Student: The target is a CENP-V/GFA domain-containing protein from Gammaproteobacteria: MENKTTGGCLCGQFRFETSSELIAPHFCHCGDCRKLYGAVGAGFVVLEDQTSMTGDLSIYETNGDSGNRKQHLFCGVCGTPVGERVDAYPGTLVFTPGTLDNPEAFVPEAHFWVSKKAPWTRLDDSLSQLDTQPEG

The starting binder is an antibody Fv: VH: EVQLVQSGAEVKKPGASVKVSCKASGYIFISHKIHWVRQAPGQGLEWIGGIQIFIAWTFYRRKFQGRVTMTADTSTSTVYMELSSLRSEDTAVYYCARGLNYRHPALAYWGQGTLVTVSS VL: DVQVTQSPSSLSASVGDRVTITCRSSQSLVGYYDKNLLSWYLHKPGKAPQLLIYEASNRASGVPDRFSGSGSGTDFTLTISSLQPEDFATYYCQQYLYQPYTFGQGTKVEIK

Folding the sequences together gives this model.
Amino acid sequence: MENKTTGGCLCGQFRFETSSELIAPHFCHCGDCRKLYGAVGAGFVVLEDQTSMTGDLSIYETNGDSGNRKQHLFCGVCGTPVGERVDAYPGTLVFTPGTLDNPEAFVPEAHFWVSKKAPWTRLDDSLSQLDTQPEG
Amino acid sequence: EVQLVQSGAEVKKPGASVKVSCKASGYIFISHKIHWVRQAPGQGLEWIGGIQIFIAWTFYRRKFQGRVTMTADTSTSTVYMELSSLRSEDTAVYYCARGLNYRHPALAYWGQGTLVTVSS
Amino acid sequence: DVQVTQSPSSLSASVGDRVTITCRSSQSLVGYYDKNLLSWYLHKPGKAPQLLIYEASNRASGVPDRFSGSGSGTDFTLTISSLQPEDFATYYCQQYLYQPYTFGQGTKVEIK
Repeated sequence: MENKTTGGCLCGQFRFETSSELIAPHFCHCGDCRKLYGAVGAGFVVLEDQTSMTGDLSIYETNGDSGNRKQHLFCGVCGTPVGERVDAYPGTLVFTPGTLDNPEAFVPEAHFWVSKKAPWTRLDDSLSQLDTQPEG
Repeated sequence: EVQLVQSGAEVKKPGASVKVSCKASGYIFISHKIHWVRQAPGQGLEWIGGIQIFIAWTFYRRKFQGRVTMTADTSTSTVYMELSSLRSEDTAVYYCARGLNYRHPALAYWGQGTLVTVSS
Repeated sequence: DVQVTQSPSSLSASVGDRVTITCRSSQSLVGYYDKNLLSWYLHKPGKAPQLLIYEASNRASGVPDRFSGSGSGTDFTLTISSLQPEDFATYYCQQYLYQPYTFGQGTKVEIK
């Protein structure tokens, strides 16, 4: 039996299904993520060619703190922040763990951009803390 | 079938460097981590560190930091471990290994091992 | 670093014997979703190590059911219910909750 990970937005018009590993699950404390996600960013990477999607996503483009172009993907109907596509990692998608049907599929490995962390966010776990992010 | 095939035995002098290769096949190379473990003669197994291939993120045991470098070449599905400033106590069989899946570091798949001998 | 300590360091046994090896961790190995992140390996000279048990009690693919793992938190046990000729080897536990992922010192199981 092949295990697949499923998820979508709050209203359900965007859905995904993936047989990919959930690669580099992380939290991100950069300023852009704080504004985009309300407190702390979080994500995991999937291989786009192992992922199927239905519905539509709206796009907001930025250059991230690392200087790479990012496409922030969200549901245009309900506003759910779904994830991103980053030019530095072609052929991949980043999804937010909040989109997961089973939230236990998300097992984070690290905190990125701890140098930009808001003072109200406490890090009291054993995860790796990076001042910025891994160099790719 | 998942396979990890390592480069051949090496003989080095103290102070030199060694670079061991580990060629992976049978799975999606960038979706997993590769770990390195060694066993010195008469000793147990010792975890050295590893590399997350997709973002090239390395994690090394502290005693090896500054002397070890792990890299990956996605075009050849090959991981390299380089150990510098070799000492006689670095004589060991070096193994590359992959976990059960990305998040599970129980080492289910192992290379055949590479003997590195450091002698004057 | 989290230390794992095996007992005994060696033992002698005959084919058919029940063998028990223990592994004690300096810290709890209970990780995400209450999984005990402890594995057991079999290692013979000239061969790569072989994964026997993961998550303290799950047999790896292809491992005979005479091998079983148990325990939780800090205390773990590998049991071989009826020792076979191919089971004479050195056995290692490994914790993989905290980096560095540390191995026990090994338990050599020898023919009596």

Where do they meet?

Tutor: Mostly along target loops. The heavy chain covers the target's Glu21 to Pro25, a hydrophobic patch around Val45 and Tyr89, and the acidic Glu109. The light chain lies against target Glu104 to Pro108 and Ser126. Antibody residues are marked heavy or light and numbered sequentially along each chain. All structures and outcomes here are computed predictions, not measurements.

Student: In the first round, is heavy Phe54 to Val beneficial for engaging the target?

Tutor: No, it is predicted to be detrimental. This CDR-H2 ring rests against target Ile23, Val45, Tyr89 and Thr92, whereas valine reaches only Ile23. Valine is hydrophobic too, but probably too small to cover the patch. The start remains our baseline, the best design so far.

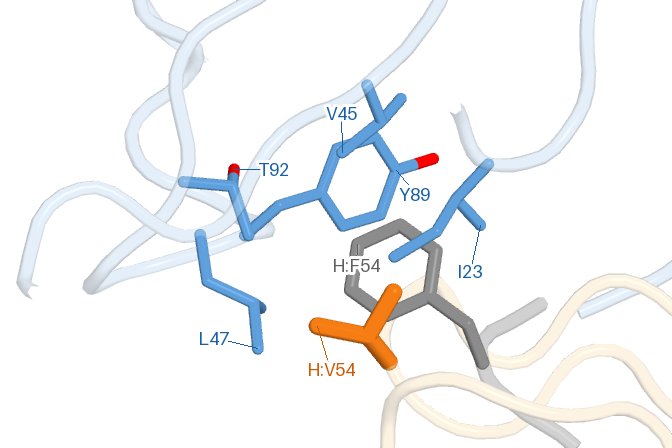
Heavy Phe54 (gray) to Val (orange), with target Ile23, Val45, Tyr89 and Thr92 in blue. Here and below, any dashes link polar atoms that lie close in one sampled model; the description keeps to bonds found in a majority of the models.

Student: Evaluate heavy Lys33 to Gln: better binder, worse, or equivalent?

Tutor: A far worse binder, by prediction. The CDR-H1 lysine forms a salt bridge with target Glu109, and with neutral glutamine the antibody cannot be placed reliably. Leaving that acid without a positive partner is the likely cost.

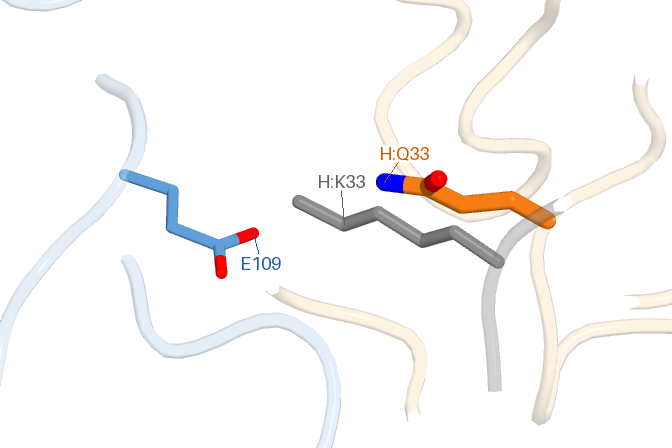
Heavy Lys33 to Gln, with target Glu109.

Student: Is binding worse or better with heavy Trp57 to Val?

Tutor: Much worse, as modelled. The CDR-H2 tryptophan lies against target Ala110 and Ser128, while the valine variant has no dependable binding arrangement. Presumably a small branched side chain cannot replace a broad aromatic face.

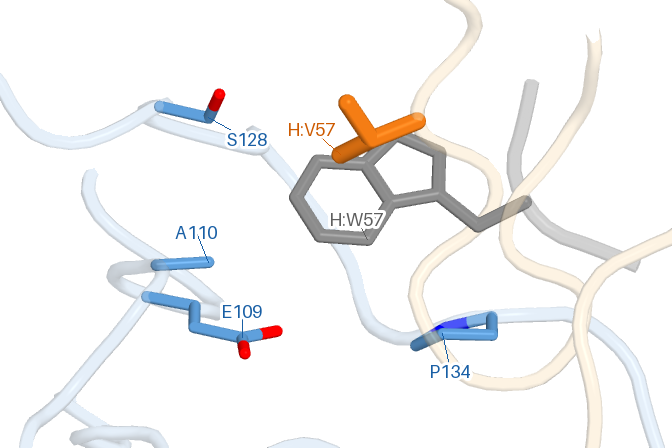
Heavy Trp57 to Val, with target Glu109, Ala110, Ser128 and Pro134.

Student: Can heavy Ile55 to Leu be regarded as beneficial?

Tutor: Yes, it is predicted to help, and it enters the baseline. Both residues touch target Tyr89 and Pro134 from CDR-H2, and nearby heavy Trp57 now meets target Glu109. Leucine's different branching may fit more comfortably, though such similar contacts explain little.

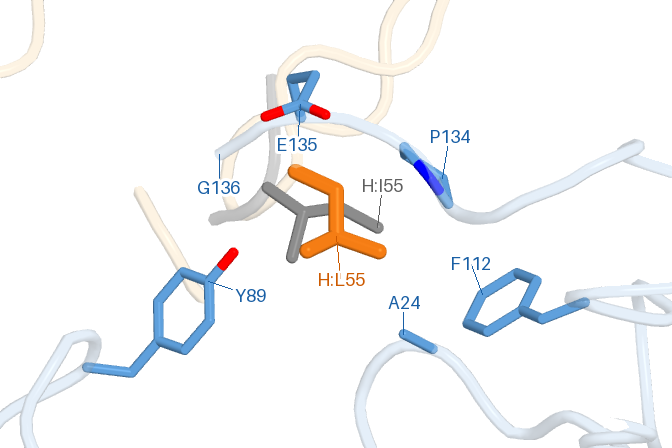
Heavy Ile55 to Leu, with target Ala24, Tyr89, Phe112 and Pro134.

Student: Does heavy Gln52 to Phe make a better, worse or equivalent binder?

Tutor: A far worse one is predicted. This CDR-H2 glutamine only grazes target Ile23, Ala24 and Glu109, yet phenylalanine leaves no convincing complex. A rigid, nonpolar ring may crowd the interface beside that acid.

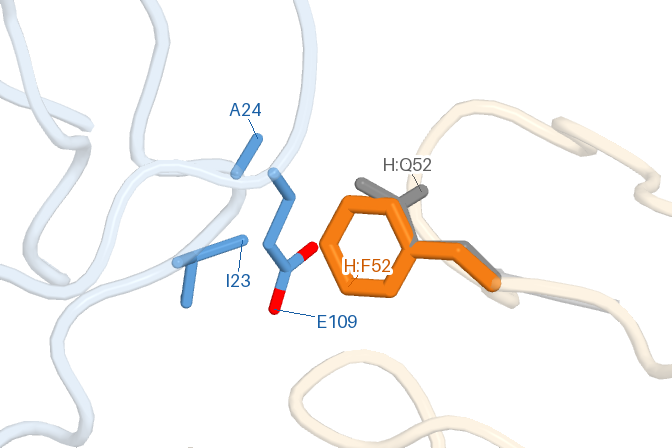
Heavy Gln52 to Phe, with target Ile23, Ala24 and Glu109.

Student: Is binding worse or better with light Lys35 to Arg?

Tutor: Neither; predicted binding is essentially unchanged. Both residues are positive, and neither holds a lasting contact with the target from this CDR-L1 position. The baseline keeps lysine.

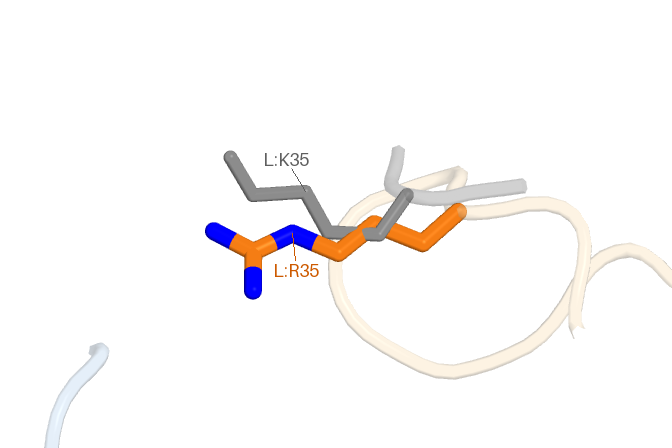
Light Lys35 to Arg, with no target residue near enough to draw.

Student: Is heavy Ile30 to Trp beneficial?

Tutor: No, it is computed to be strongly detrimental. The CDR-H1 isoleucine just brushes target Ile23 and Leu47, and with tryptophan the antibody's placement becomes uncertain. There may be no room for so large a ring: a faint contact need not mean empty space.

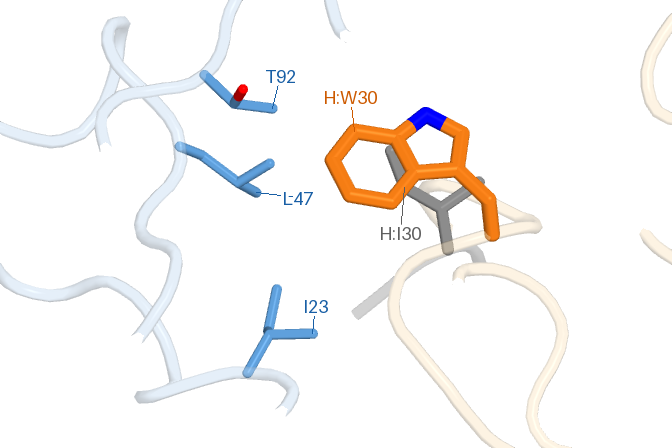
Heavy Ile30 to Trp, with target Ile23, Leu47 and Thr92.

Student: Evaluate heavy Tyr102 to Met: better, worse, or equivalent?

Tutor: Equivalent in the prediction, so tyrosine stays. From CDR-H3 it touches target Glu21, Ile23 and Pro25, and hydrogen-bonds to Glu109 and the Ala24 backbone. Methionine retains only the packing and backbone hydrogen bond with target Glu21. Either the ring's other contacts add little, or new ones made by heavy Leu55, Trp57 and Arg103 compensate.

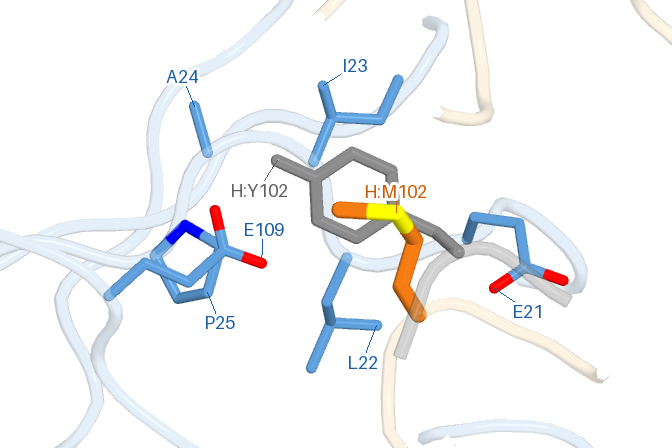
Heavy Tyr102 to Met, with target Glu21 through Pro25 and Glu109.

Student: Is binding worse or better with heavy Gly99 to Arg?

Tutor: Better, as predicted binding goes, and the change joins heavy Leu55 in the baseline. Glycine has no stable contact from this CDR-H3 position, while arginine forms salt bridges with target Glu21 and Glu109. A long, positive side chain plausibly suits these acidic surroundings. Meanwhile heavy Tyr102 trades its contacts with target Ile23 and Ala24 for Leu22.

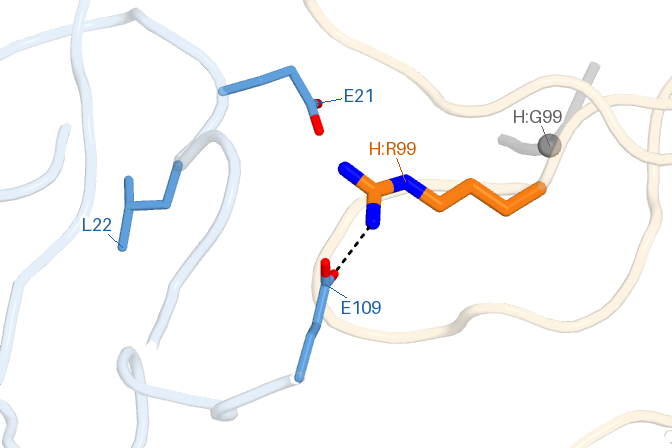
Heavy Gly99 to Arg, with target Glu21, Leu22 and Glu109.

Student: Can heavy Trp57 to Tyr be regarded as beneficial?

Tutor: No, it is predicted to be inconsequential, and tryptophan stays. In this baseline it spans target Ala110, Ser128, Leu130 and Pro134. Tyrosine keeps Leu130 and Pro134, while heavy Arg99 loses its bridge to target Glu21. Set beside the valine round, this suggests that a sizeable aromatic ring is enough.

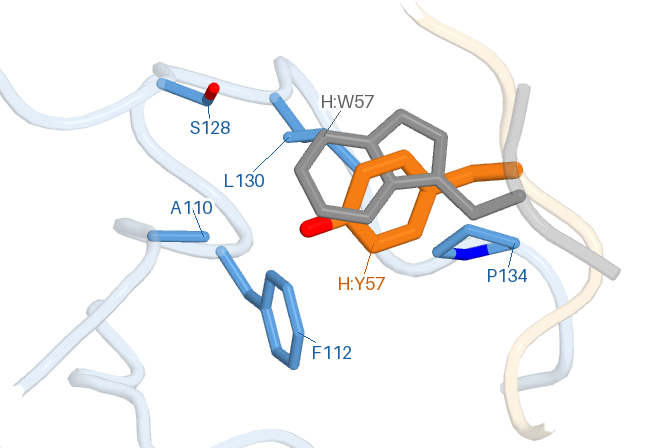
Heavy Trp57 to Tyr, with target Ala110, Ser128, Leu130 and Pro134.

Student: Evaluate heavy Tyr102 to Phe together with light Tyr33 to Val: better, worse, or equivalent?

Tutor: A worse binder is expected, so neither is kept. Heavy Phe102 preserves the contacts with target Glu21 and Leu22. Light Val33, in CDR-L1, still touches target Glu104 but lacks tyrosine's hydrogen bonds to the backbone of Pro103 and Phe106, and light Tyr32 loses target Pro108. That casts suspicion on the light change, although this round does not isolate it.

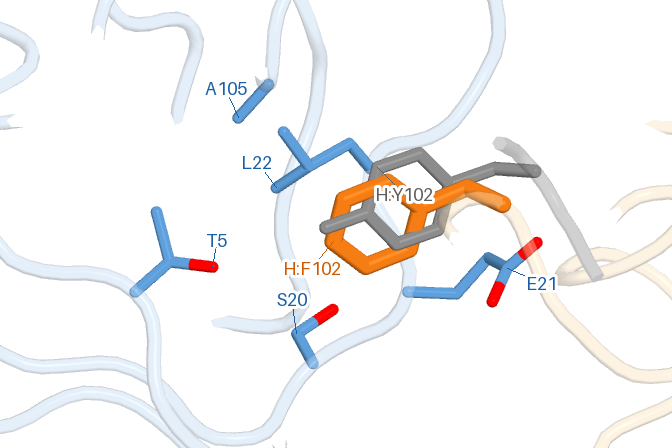
Heavy Tyr102 to Phe, with target Thr5, Glu21, Leu22 and Ala105.

Student: Is binding worse or better with heavy Tyr102 to Arg?

Tutor: Neither; it is modelled as about the same, and the baseline stands. Arginine stays against target Leu22 but gives up tyrosine's contacts with Glu21, and heavy Arg99 loses its bridge there too. The position seems tolerant, and that bridge dispensable.

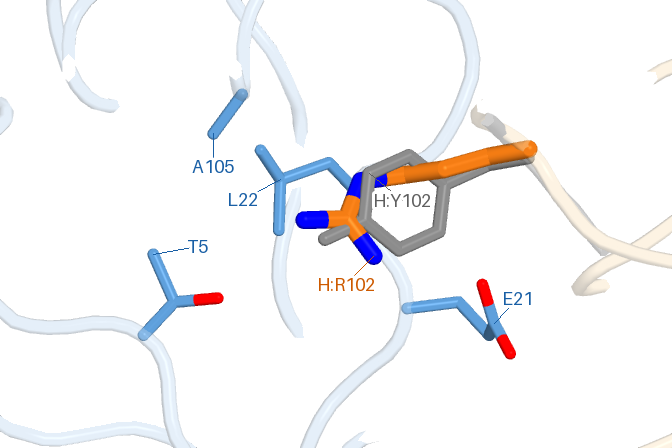
Heavy Tyr102 to Arg, with target Thr5, Glu21, Leu22 and Ala105.

Student: Does light Tyr32 to Phe benefit engagement?

Tutor: No, its predicted effect is negligible, so tyrosine remains. Either ring sits against target Pro108 and Leu127 from CDR-L1. With such nonpolar partners, the hydroxyl appears unnecessary.

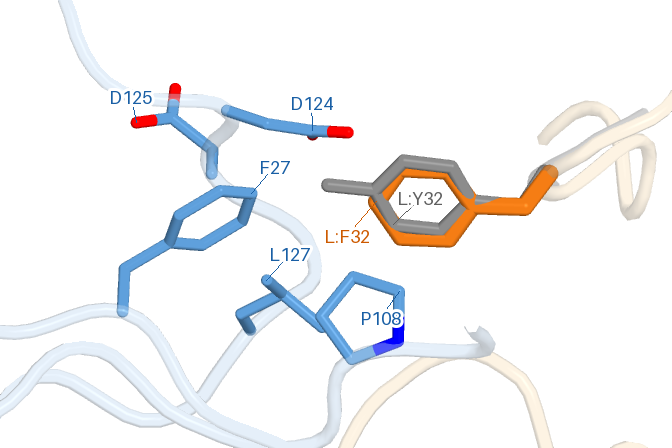
Light Tyr32 to Phe, with target Phe27, Pro108 and Leu127.

Student: Evaluate heavy Lys33 to Gln together with light Leu37 to Arg: better, worse, or equivalent?

Tutor: A better binder by prediction, and both enter the baseline. Heavy Gln33 replaces the salt bridge to target Glu109 with a hydrogen bond. Light Arg37, in CDR-L1, skims target Val107, where leucine had no lasting contact. Heavy Gln52 also gains target Ala24, and heavy Tyr102 gains target Val107 and a hydrogen bond to the Ala105 backbone.

Student: Why does that glutamine fare so differently from before?

Tutor: Heavy Arg99 now pairs with target Glu109, which may make the lysine's charge redundant. But the light change arrives in the same round, so neither can take the credit alone.

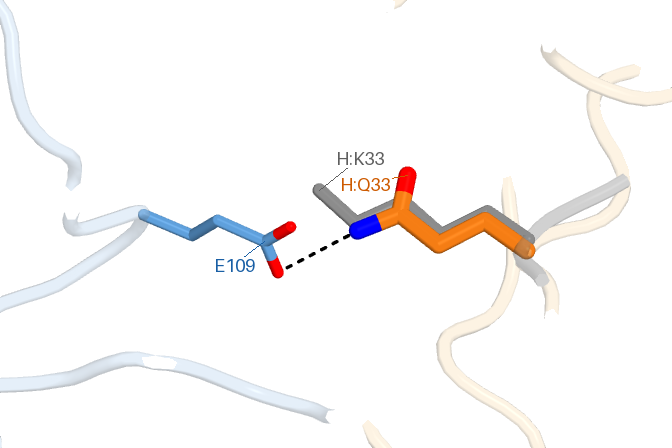
Heavy Lys33 to Gln, with target Glu109.

Student: Is binding worse or better with heavy Ala56 to Asp?

Tutor: Neither; the prediction hardly moves, and alanine stays. It makes no consistent contact from CDR-H2, and aspartate only just reaches target Gly136, apparently at the rim of the site.

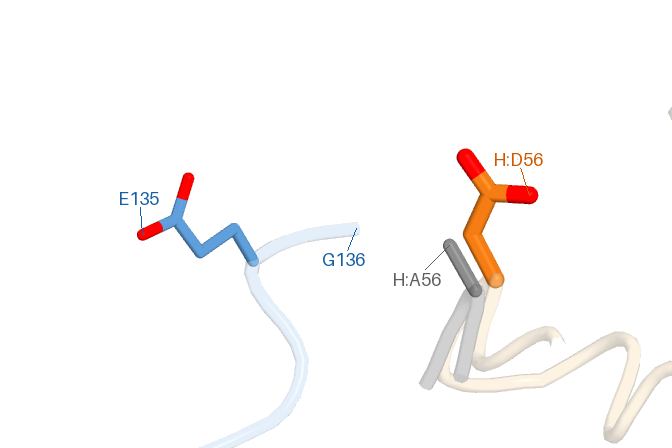
Heavy Ala56 to Asp, with target Glu135 and Gly136.

Student: Which design ranks highest overall?

Tutor: The one carrying heavy Gln33, Leu55 and Arg99 with light Arg37. It is predicted to bind far better than the start, with a confidently modelled interface: VH: EVQLVQSGAEVKKPGASVKVSCKASGYIFISHQIHWVRQAPGQGLEWIGGIQIFLAWTFYRRKFQGRVTMTADTSTSTVYMELSSLRSEDTAVYYCARRLNYRHPALAYWGQGTLVTVSS VL: DVQVTQSPSSLSASVGDRVTITCRSSQSLVGYYDKNRLSWYLHKPGKAPQLLIYEASNRASGVPDRFSGSGSGTDFTLTISSLQPEDFATYYCQQYLYQPYTFGQGTKVEIK

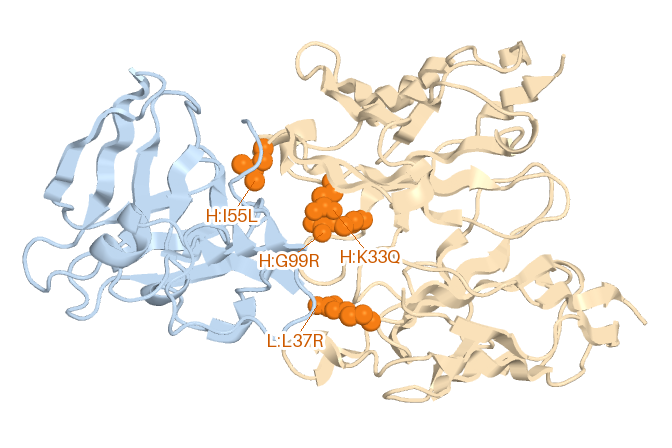
The whole final complex, with the target pale blue, the binder pale orange and side chains that differ from the start as orange spheres.

Student: What does this target want from a binder?

Tutor: The predictions favor a hydrophobic CDR-H2: phenylalanine at heavy 54 over target Ile23, Val45 and Tyr89, leucine at heavy 55 beside target Pro134, and tryptophan or tyrosine at heavy 57 against target Leu130. They also favor a positive partner for target Glu109, supplied in the best design by heavy Arg99, with heavy Gln33 hydrogen-bonding alongside. Either tested ring serves at light 32, and tyrosine is probably worth keeping at light 33 for its bonds to the target backbone. Heavy 102 tolerates varied side chains despite its contacts. Avoid shrinking heavy 54 or 57 to valine, putting bulky rings at heavy 30 or 52, and leaving target Glu109 without a countercharge.